Q: What surface of the target does this minibinder cover?

A: It lies across several helices and adjoining loops of an acid sugar phosphatase from Bacillota, a surface that mixes hydrophobic, polar and charged side chains. All structures and outcomes here are computed predictions, untested by experiment.

Q: The target sequence is: MPKNKLIVDADLFLFDLDGTIYLGDKPIPGVIDTLKQLTAMGKKVCFLTNNSSKDKTEYIKKITKMGYPVDLFQIVTSTMATIHYLHTRKPGKSVYPLGTPTFVKEIENAHIKIEEDADIVLLAFDTTITYDKLWKANILLNSGKEFIATHPDLVCPHELGDMPDVGSIIALFETSSGRTPSVICGKPHSPMAEIISSLFYVEKSRIAMIGDRLYTDILFGINNNMQSILVLSGETTKEMLDASGIKPTYVFDSIVDLFEEE

The starting binder, 82 residues long, is: SQDDLILHLLNDFKRFIENIAKMIAEVEPSDKAMQDRIERILKAALSELANTKDKASSKFDDYIDELYNAIEIGFKRLDHKR

The two are predicted to dock like this:
């Protein structure tokens, strides 16, 4: 199938980061030039992350240092998806946040009310979590308050070993309260697609989601009626794809194949 | 440097606001869905500018105030379309 058809049929290209654009601190070969070619053709480029613990300027610095200048709105985080969801679907509701100081400040700057006896327990990737936060959240959950999480990931890879992520903390609350989130905002779920549609004003059928993970990136594209492109440069092997029953629109070795003829 | 990064982000933000201004000029008074989208984008812009201000030294205060004013003008122009 000619790869030029994807270039013609899409106006906005969404990229996952690790395993798609870079591995650790090293860009995957040819990726930076590929991103520049897309931009030179007038295509819109945006990077997605489920991580809700970090300041997004860290990603801007990293990708810019690799040679691709990134604008402020070319990074969309699960925090941004969560804020958008709260503004559109939960106006006026207050939150009790389990998040880093960076996350909490972003919530405040979005004019979402924070309080101890809140309407919503809001769970993010809180690397500053304490027993007191867990206990207060559990009290609210047992009283029937809403439960919303930024993303579903069980672990975050790290050189010293996997870090427990939001999905692991969800399992903790399921054990202690019997509750699971009614909404999860990050990939593969629709709140992430809703903020992308709001920011870029591109029809979903003309959006391509490119990533290396079947159950977040590819399902995100499929669930939201986007084109879905699996790259084999990261986590997913051909064997894993074949076993999954998931059918991406395209399968490439890496994003450089966007410009391959034939 | 941190100051170079902040200036870069504010310049990108200015271009983003200019694009919103074009959307406002072009939106039809009858297109309620697009008007609602533009309003949500303006609100997102306020949040992101506040996040950028939190990281910026006071030397950027005048530039940041200019951008806040531009967003406020955007809200007023959108209201006149309705």
């Amino acid at each position: 199938m000619p790869k030029n058809k994807l270039i013609v049929d899409a106006d906005l290209f969404l990229f996952d980061l690790d395993g798609t654009i870079y591995l650790g601190d090293k860009p995957i070969p040819g990726v930076i030039d590929t991103l520049k070619q897309l931009t030179a053709m007038g295509k819109k480029v945006c990077f997605l992350t489920n991580n809700s613990s970090k300041d997004k300027t860290e990603y801007i610095k990293k990708i810019t240092k690799m040679g691709y200048p990134v604008d402020l709105f070319q990074i969309v985080t699960s925090t941004m998806a969560t804020i958008h969801y709260l503004h559109t679907r939960k106006p006026g509701k207050s939150v009790y946040p389990l998040g880093t100081p960076t996350f909490v400040k972003e919530i405040e700057n979005a004019h979402i009310k924070i309080e101890e006896d809140a309407d919503i327990v809001l769970l993010a990737f809180d690397t500053t979590i304490t027993y007191d936060k867990l206990w207060k959240a559990n009290i609210l959950l047992n009283s029937g308050k809403e439960f919303i999480a930024t993303h579903p990931d069980l672990v975050c890879p790290h050189e010293l070993g996997d870090m427990p992520d939001v999905g692991s903390i969800i399992a903790l609350f399921e054990t202690s309260s019997g509750r699971t989130p009614s909404v999860i905002c990050g990939k593969p779920h629709s709140p992430m697609a809703e903020i992308i549609s709001s920011l870029f004003y591109v029809e979903k059928s003309r959006i391509a989601m490119i990533g290396d993970r079947l159950y977040t990136d590819i399902l995100f594209g499929i669930n939201n009626n986007m084109q879905s492109i699996l790259v084999l440069s990261g986590e997913t092997t051909k064997e894993m794809l074949d076993a999954s029953g998931i059918k991406p629109t395209y399968v490439f070795d890496s994003i450089v194949d966007l410009f391959e003829e034939e | 440097s941190q100051d170079d990064l902040i200036l870069h982000l504010l310049n990108d933000f200015k271009r983003f606001i200019e694009n919103i201004a074009k959307m406002i000029a072009e939106v039809e008074p009858s297109d309620k869905a697009m008007q609602d989208r533009i309003e949500r984008i303006l609100k997102a812009a306020l949040s992101e500018l506040a996040n950028t201000k939190d990281k910026a030294s006071s030397k950027f205060d005048d530039y940041i105030d200019e951008l806040y004013n531009a967003i406020e003008i955007g809200f007023k122009r959108l209201d006149h379309k309705r």

In the binder's first helix, F16 rests against target F73. What's the binding verdict on F16Y?

A: Unfavorable: predicted binding is weaker, so the starting design remains the current lead. Y16 still meets F73. The added hydroxyl may be poorly suited to hydrophobic surroundings, though the contacts alone don't explain the loss.

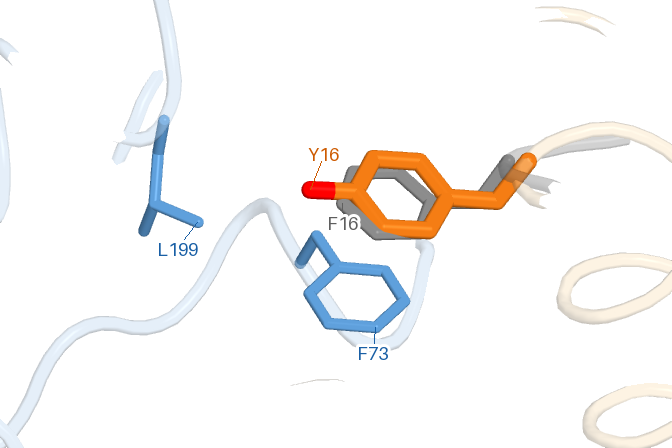
F16Y beside target F73 and L199, with the old side chain gray, the new one orange and target residues blue. These views use one predicted model apiece and draw its polar contacts as dashes; the discussion ignores those that don't recur across predictions.

Q: In the second helix, binder D54 touches target K105 and hydrogen-bonds to target N109. Is D54N worth pursuing?

A: No, it is predicted to bind far worse, and it is dropped. The binder cannot be placed reliably on the target, so there are no new contacts to interpret. The substitution removes a negative charge near a lysine, but that need not be the cause.

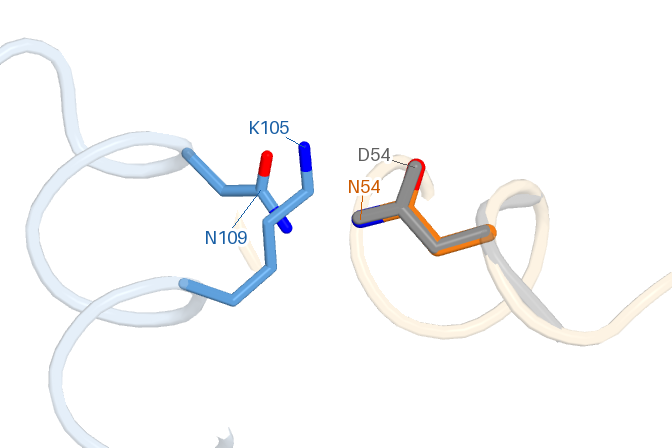
D54N with target K105 and N109.

Q: Binder R15 forms a salt bridge with target D71, while binder A50, like D54, contacts target N109. Does R15N+A50Y+D54Y bind less or more avidly than the current lead?

A: Far less avidly, by prediction, and no dependable binding arrangement emerges. Losing the salt bridge or crowding N109 with aromatic rings could contribute, but the effects can't be separated.

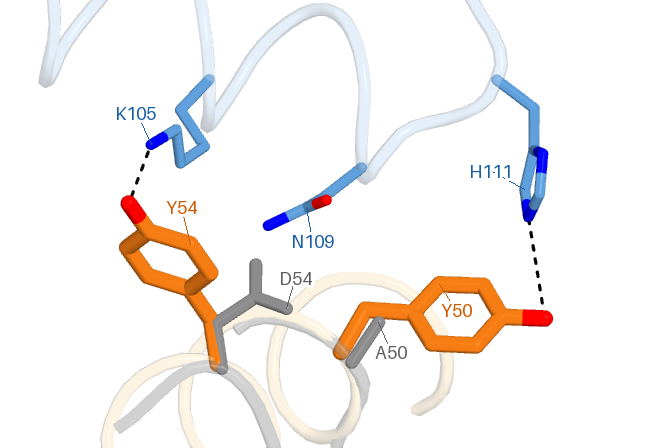
D54Y and A50Y near target K105, N109 and H111.

Q: Binder L5, early in the first helix, leans on target K61. What's the verdict on L5F?

A: Unfavorable: modelled binding weakens, and leucine stays. The ring reaches target T57 and I60 as well as K61, so touching more residues doesn't guarantee a better fit. The contacts leave the penalty unexplained.

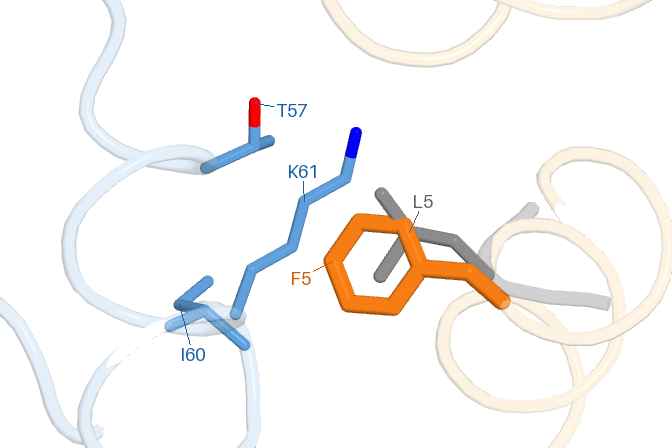
L5F alongside target T57, I60 and K61.

Q: On the same helix, binder H8 only grazes target V70. Is H8R worth pursuing?

A: Yes, it is expected to bind better, and it becomes the current lead. R8 hydrogen-bonds to target T64 and the backbone of V70, probably because the longer side chain brings its donors within reach. Elsewhere, binder R37 gains a hydrogen bond to the backbone of target L199, while binder R40 and I41 lose their packing against target T88 and S198, respectively.

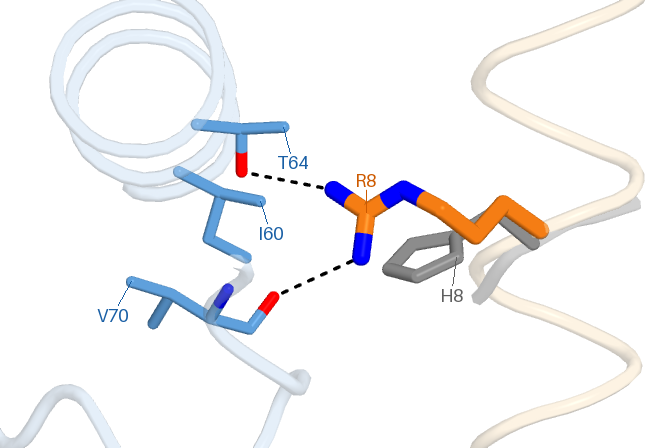
H8R with target I60, T64 and V70.

Q: Binder F13, also in the first helix, sits against target L72 and F73. Does F13I bind less or more avidly than the current lead?

A: Far more avidly in the prediction, so it is carried forward with R8. I13 touches the same hydrophobic residues. Binder D12 now packs against L72 and hydrogen-bonds to its backbone, and binder R15 regains the salt bridge to target D71 seen at the start. The smaller side chain plausibly lets this helix settle more snugly.

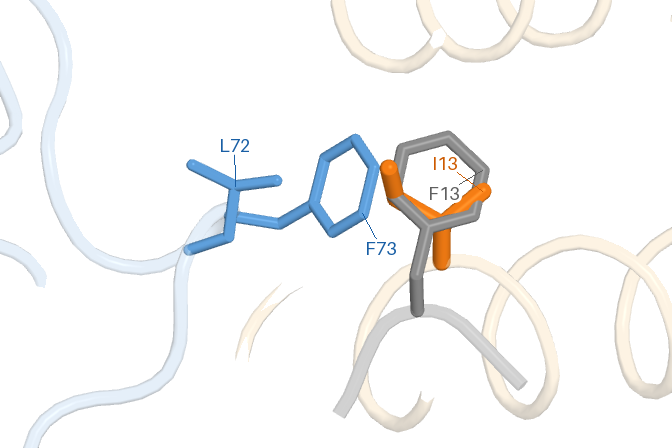
F13I against target L72 and F73.

Q: Binder L9 contacts target L72. In the second helix, I41 now lies against target S198 and L199, and binder T52 scarcely reaches L72. What's the verdict on L9Y+I41Q+T52S?

A: Unfavorable: computed binding is weaker, and none is kept. Y9 touches target T57 as well as L72, Q41 hydrogen-bonds to the S198 and L199 backbone and meets target Y201, and S52 remains marginal. However, binder R8 loses its bond to target T64, and binder K55 its packing on T57. Those losses may outweigh the gains, but no single substitution can be blamed.

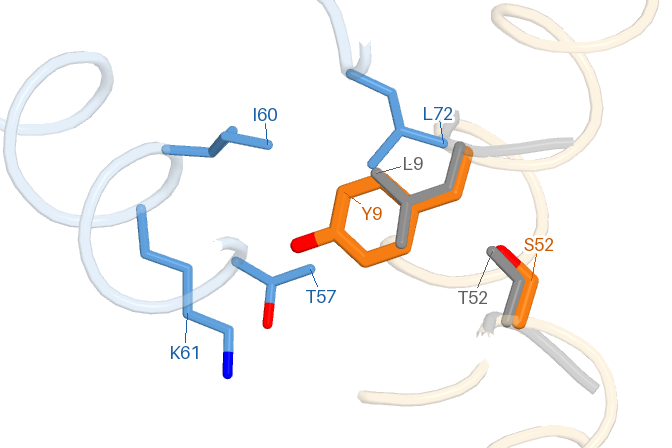
L9Y and T52S with target T57, I60, K61 and L72.

Q: Binder L46, in the second helix, just brushes target H111. Is L46R worth pursuing?

A: Not for binding, which is predicted to be about the same, so leucine stays. R46 makes fuller contact with H111, but that contact apparently adds little.

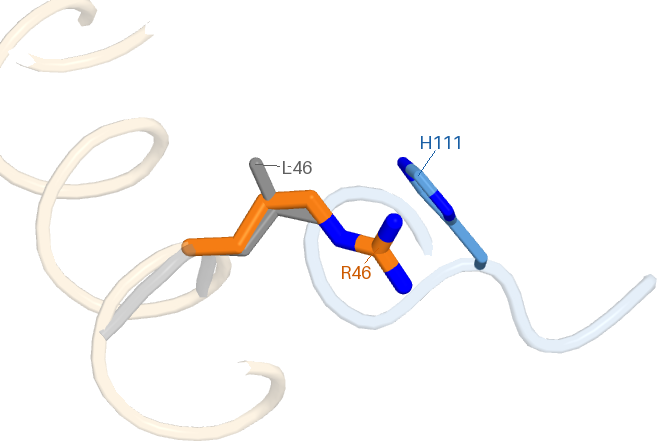
L46R next to target H111.

Q: Binder R8 bonds to target T64 and V70, binder I41 contacts target S198 and L199, and binder A44 hardly reaches L199. Does R8K+I41L+A44L bind less or more avidly?

A: More avidly, as modelled, and this design becomes the current lead. K8 keeps the V70 backbone bond but not the one to T64, and L41 keeps the same partners. L44 now nestles against target F73 and L199, while binder L46 settles onto target H111. Filling hydrophobic space at position 44 is a plausible explanation, although the gain belongs to the substitutions together.

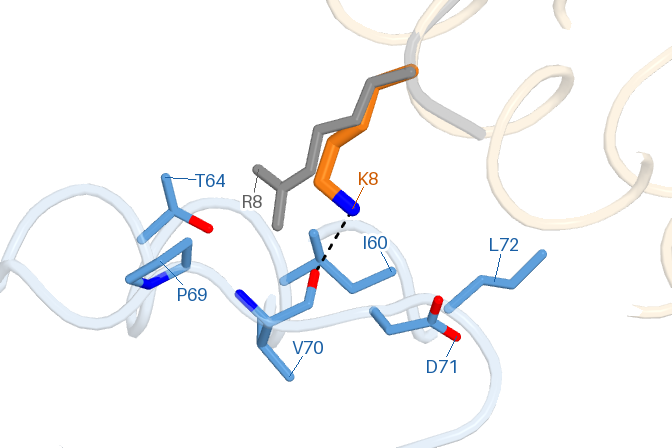
R8K among target I60, T64, P69, V70, D71 and L72.

Q: Binder K8 bonds to the target's V70 backbone. Binder D12 touches target L72, bonds to its backbone and lies against the like-charged target D71. Binder K55 forms a salt bridge with target D55 and touches target T57. What's the verdict on K8Y+D12K+K55Q?

A: Unfavorable: weaker binding is predicted, and the current lead stands. Y8 keeps the backbone bond, and Q55 hydrogen-bonds to D55 and T57 in place of the salt bridge. K12 touches D71 without forming a salt bridge and loses L72. Binder R15 also loses its salt bridge to D71, and binder L41 its contact with target S198. Any relief of charge repulsion seems too small to offset these combined losses.

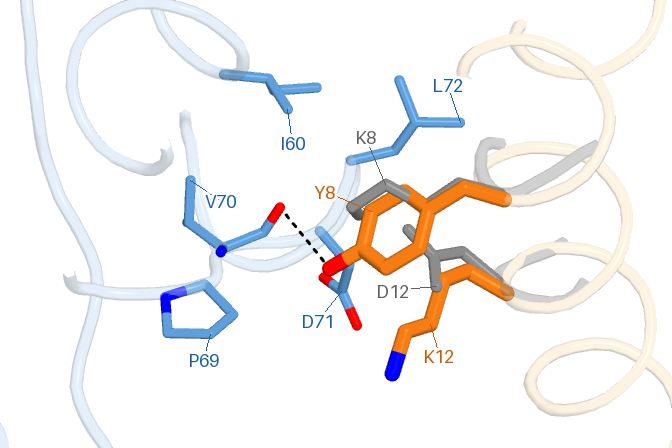
D12K and K8Y with target I60, P69, V70, D71 and L72.

Q: In the current lead, binder D54 hydrogen-bonds to target N109. Is D54E worth pursuing?

A: Not for binding; the prediction is essentially unchanged, and aspartate stays. The longer E54 gives up that bond and rests against target K105, perhaps an even trade.

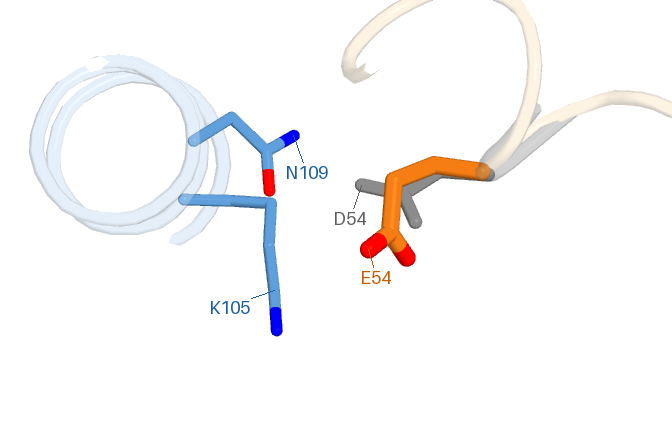
D54E near target K105 and N109.

Q: With binder D54 still bonded to target N109, does D54N bind less or more avidly than this current lead?

A: About equally avidly, by prediction, and it isn't adopted. N54 only skims target K105 and N109, so both the charge and the bond look dispensable here. The same substitution is very costly in the starting design. Perhaps an interface better anchored elsewhere depends less on this position.

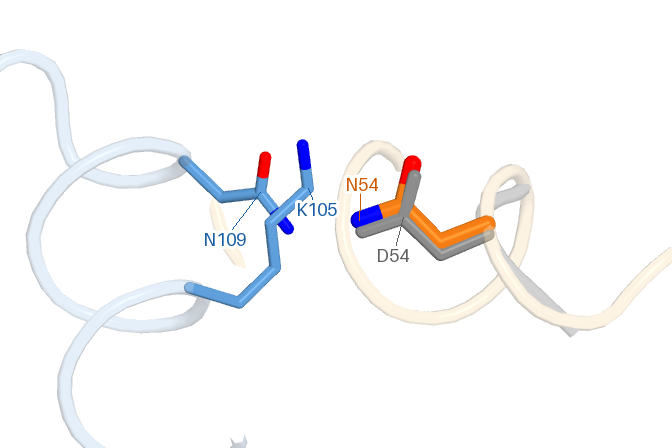
D54N beside target K105 and N109.

Q: Binder I13 contacts target L72 and F73, and binder L44 contacts target F73 and L199. Binder E48 lies against L72 and F73 while forming a salt bridge with target K56. What's the verdict on I13L+L44E+E48R?

A: Strongly unfavorable: predicted binding is far weaker, with no trustworthy placement of the binder. L44E would put a charge against hydrophobic residues, and E48R would set a positive charge beside K56. Either could be disruptive, but neither is tested apart from the other or from I13L.

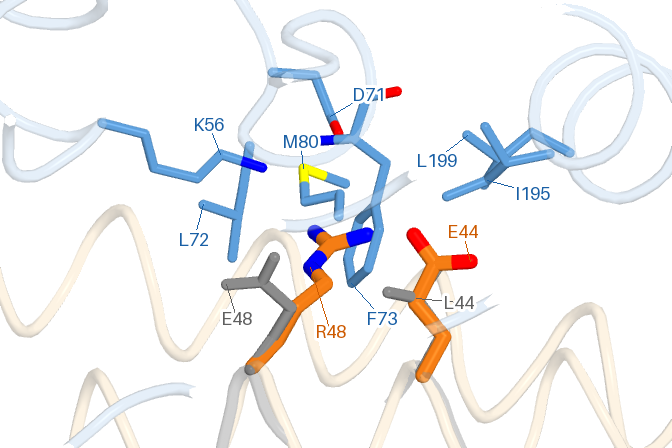
E48R and L44E laid onto the earlier design's pose, near target K56, L72, F73 and L199.

Q: Binder I13 sits on target L72 and F73, while binder N51 and D54 hydrogen-bond to target N109. Is I13W+N51S+D54Y worth pursuing?

A: No, it is expected to bind far worse. W13 retains L72 and F73, but S51 hardly reaches N109 and Y54 rests on target K105 instead. Binder K43, L44 and L46 lose contact with target H87, F73 and H111, respectively. A bulky ring at position 13 may displace the second helix, which would fit isoleucine's advantage over phenylalanine, though the lost hydrogen bonds could also matter.

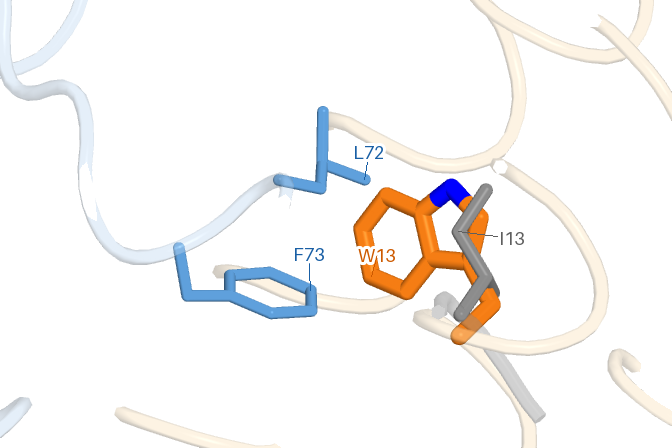
I13W with target L72 and F73.

Q: Binder L41 lies against target S198 and L199. Does L41H bind less or more avidly than the current lead?

A: About equally avidly, as computed, so leucine stays. H41 hydrogen-bonds to the S198 backbone and still touches L199. Binder K8 and L9 pick up target I60 and T57, respectively, while binder K43 loses target H87 and binder L44 loses L199. The gains and losses appear to cancel.

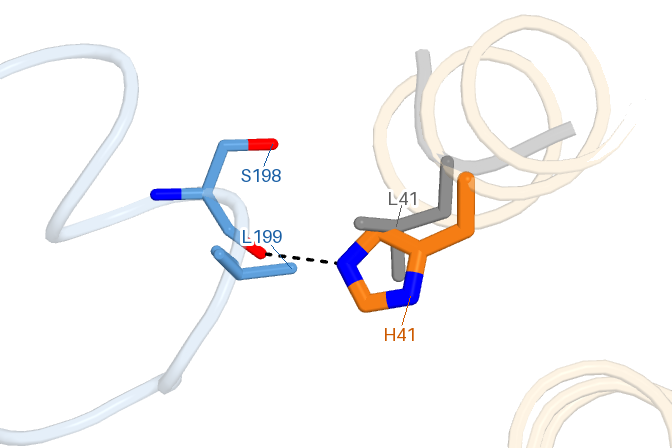
L41H beside target S198 and L199.

Q: Binder L46 now rests on target H111, while binder S57, in a loop, and G74, in the third helix, have no lasting target contact. What's the verdict on L46R+S57D+G74L?

A: Indifferent: no real change in predicted binding, and the current lead stands. R46 touches and hydrogen-bonds to H111, again without evident benefit. Binder D57 and L74 still don't engage the target.

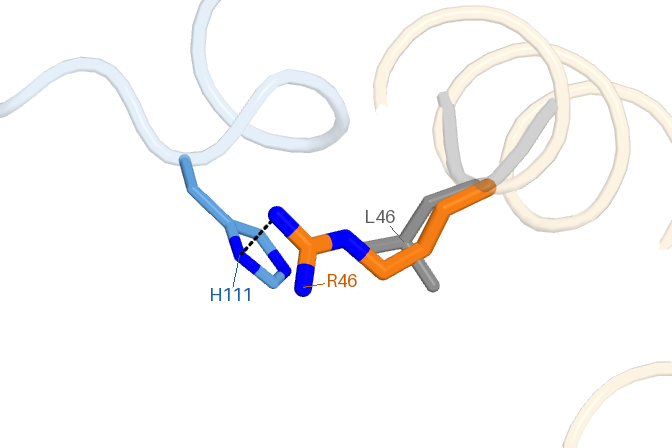
L46R with target H111.

Q: Which design is best overall?

A: The one carrying H8K+F13I+I41L+A44L relative to the start. It is predicted to bind far better than the starting design, and its interface is modelled with confidence.

Its sequence is: SQDDLILKLLNDIKRFIENIAKMIAEVEPSDKAMQDRIERLLKLALSELANTKDKASSKFDDYIDELYNAIEIGFKRLDHKR

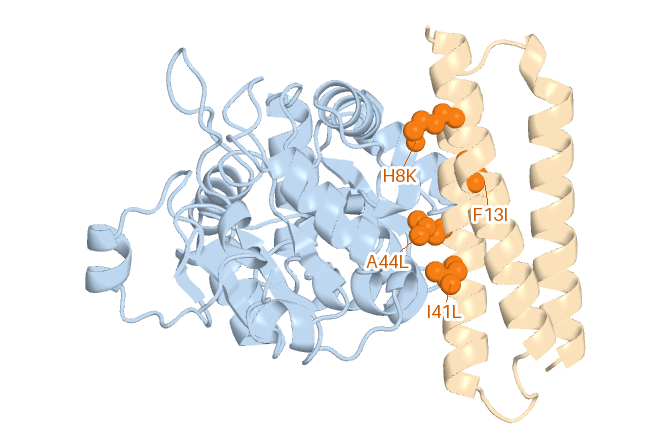
The whole final complex, with the target pale blue, the binder pale orange and side chains that differ from the start as orange spheres.

Q: What does this target want from a binder?

A: The predictions favor well-fitted hydrophobic side chains over target L72, F73 and L199. Isoleucine at binder position 13 has the clearest support, and phenylalanine is preferred to tyrosine at 16. Binder L9, L41 and L44 complete the cover, though the last two are favored only as part of a group, and histidine does about as well at 41.

Around that patch, they favor a long hydrogen-bond donor, lysine or arginine, at binder position 8 to reach the target's V70 backbone. The best design also keeps binder D12 bonded to the L72 backbone, and pairs binder R15, E48 and K55 with target D71, K56 and D55, respectively. Binder positions 46 and 54 tolerate some change, although 54 does so only in the improved design.

The predictions disfavor aromatic bulk at binder positions 5 and 13, along with combinations that put charge on the hydrophobic patch or give up the surrounding salt bridges. Extra contacts alone are no assurance of stronger predicted binding.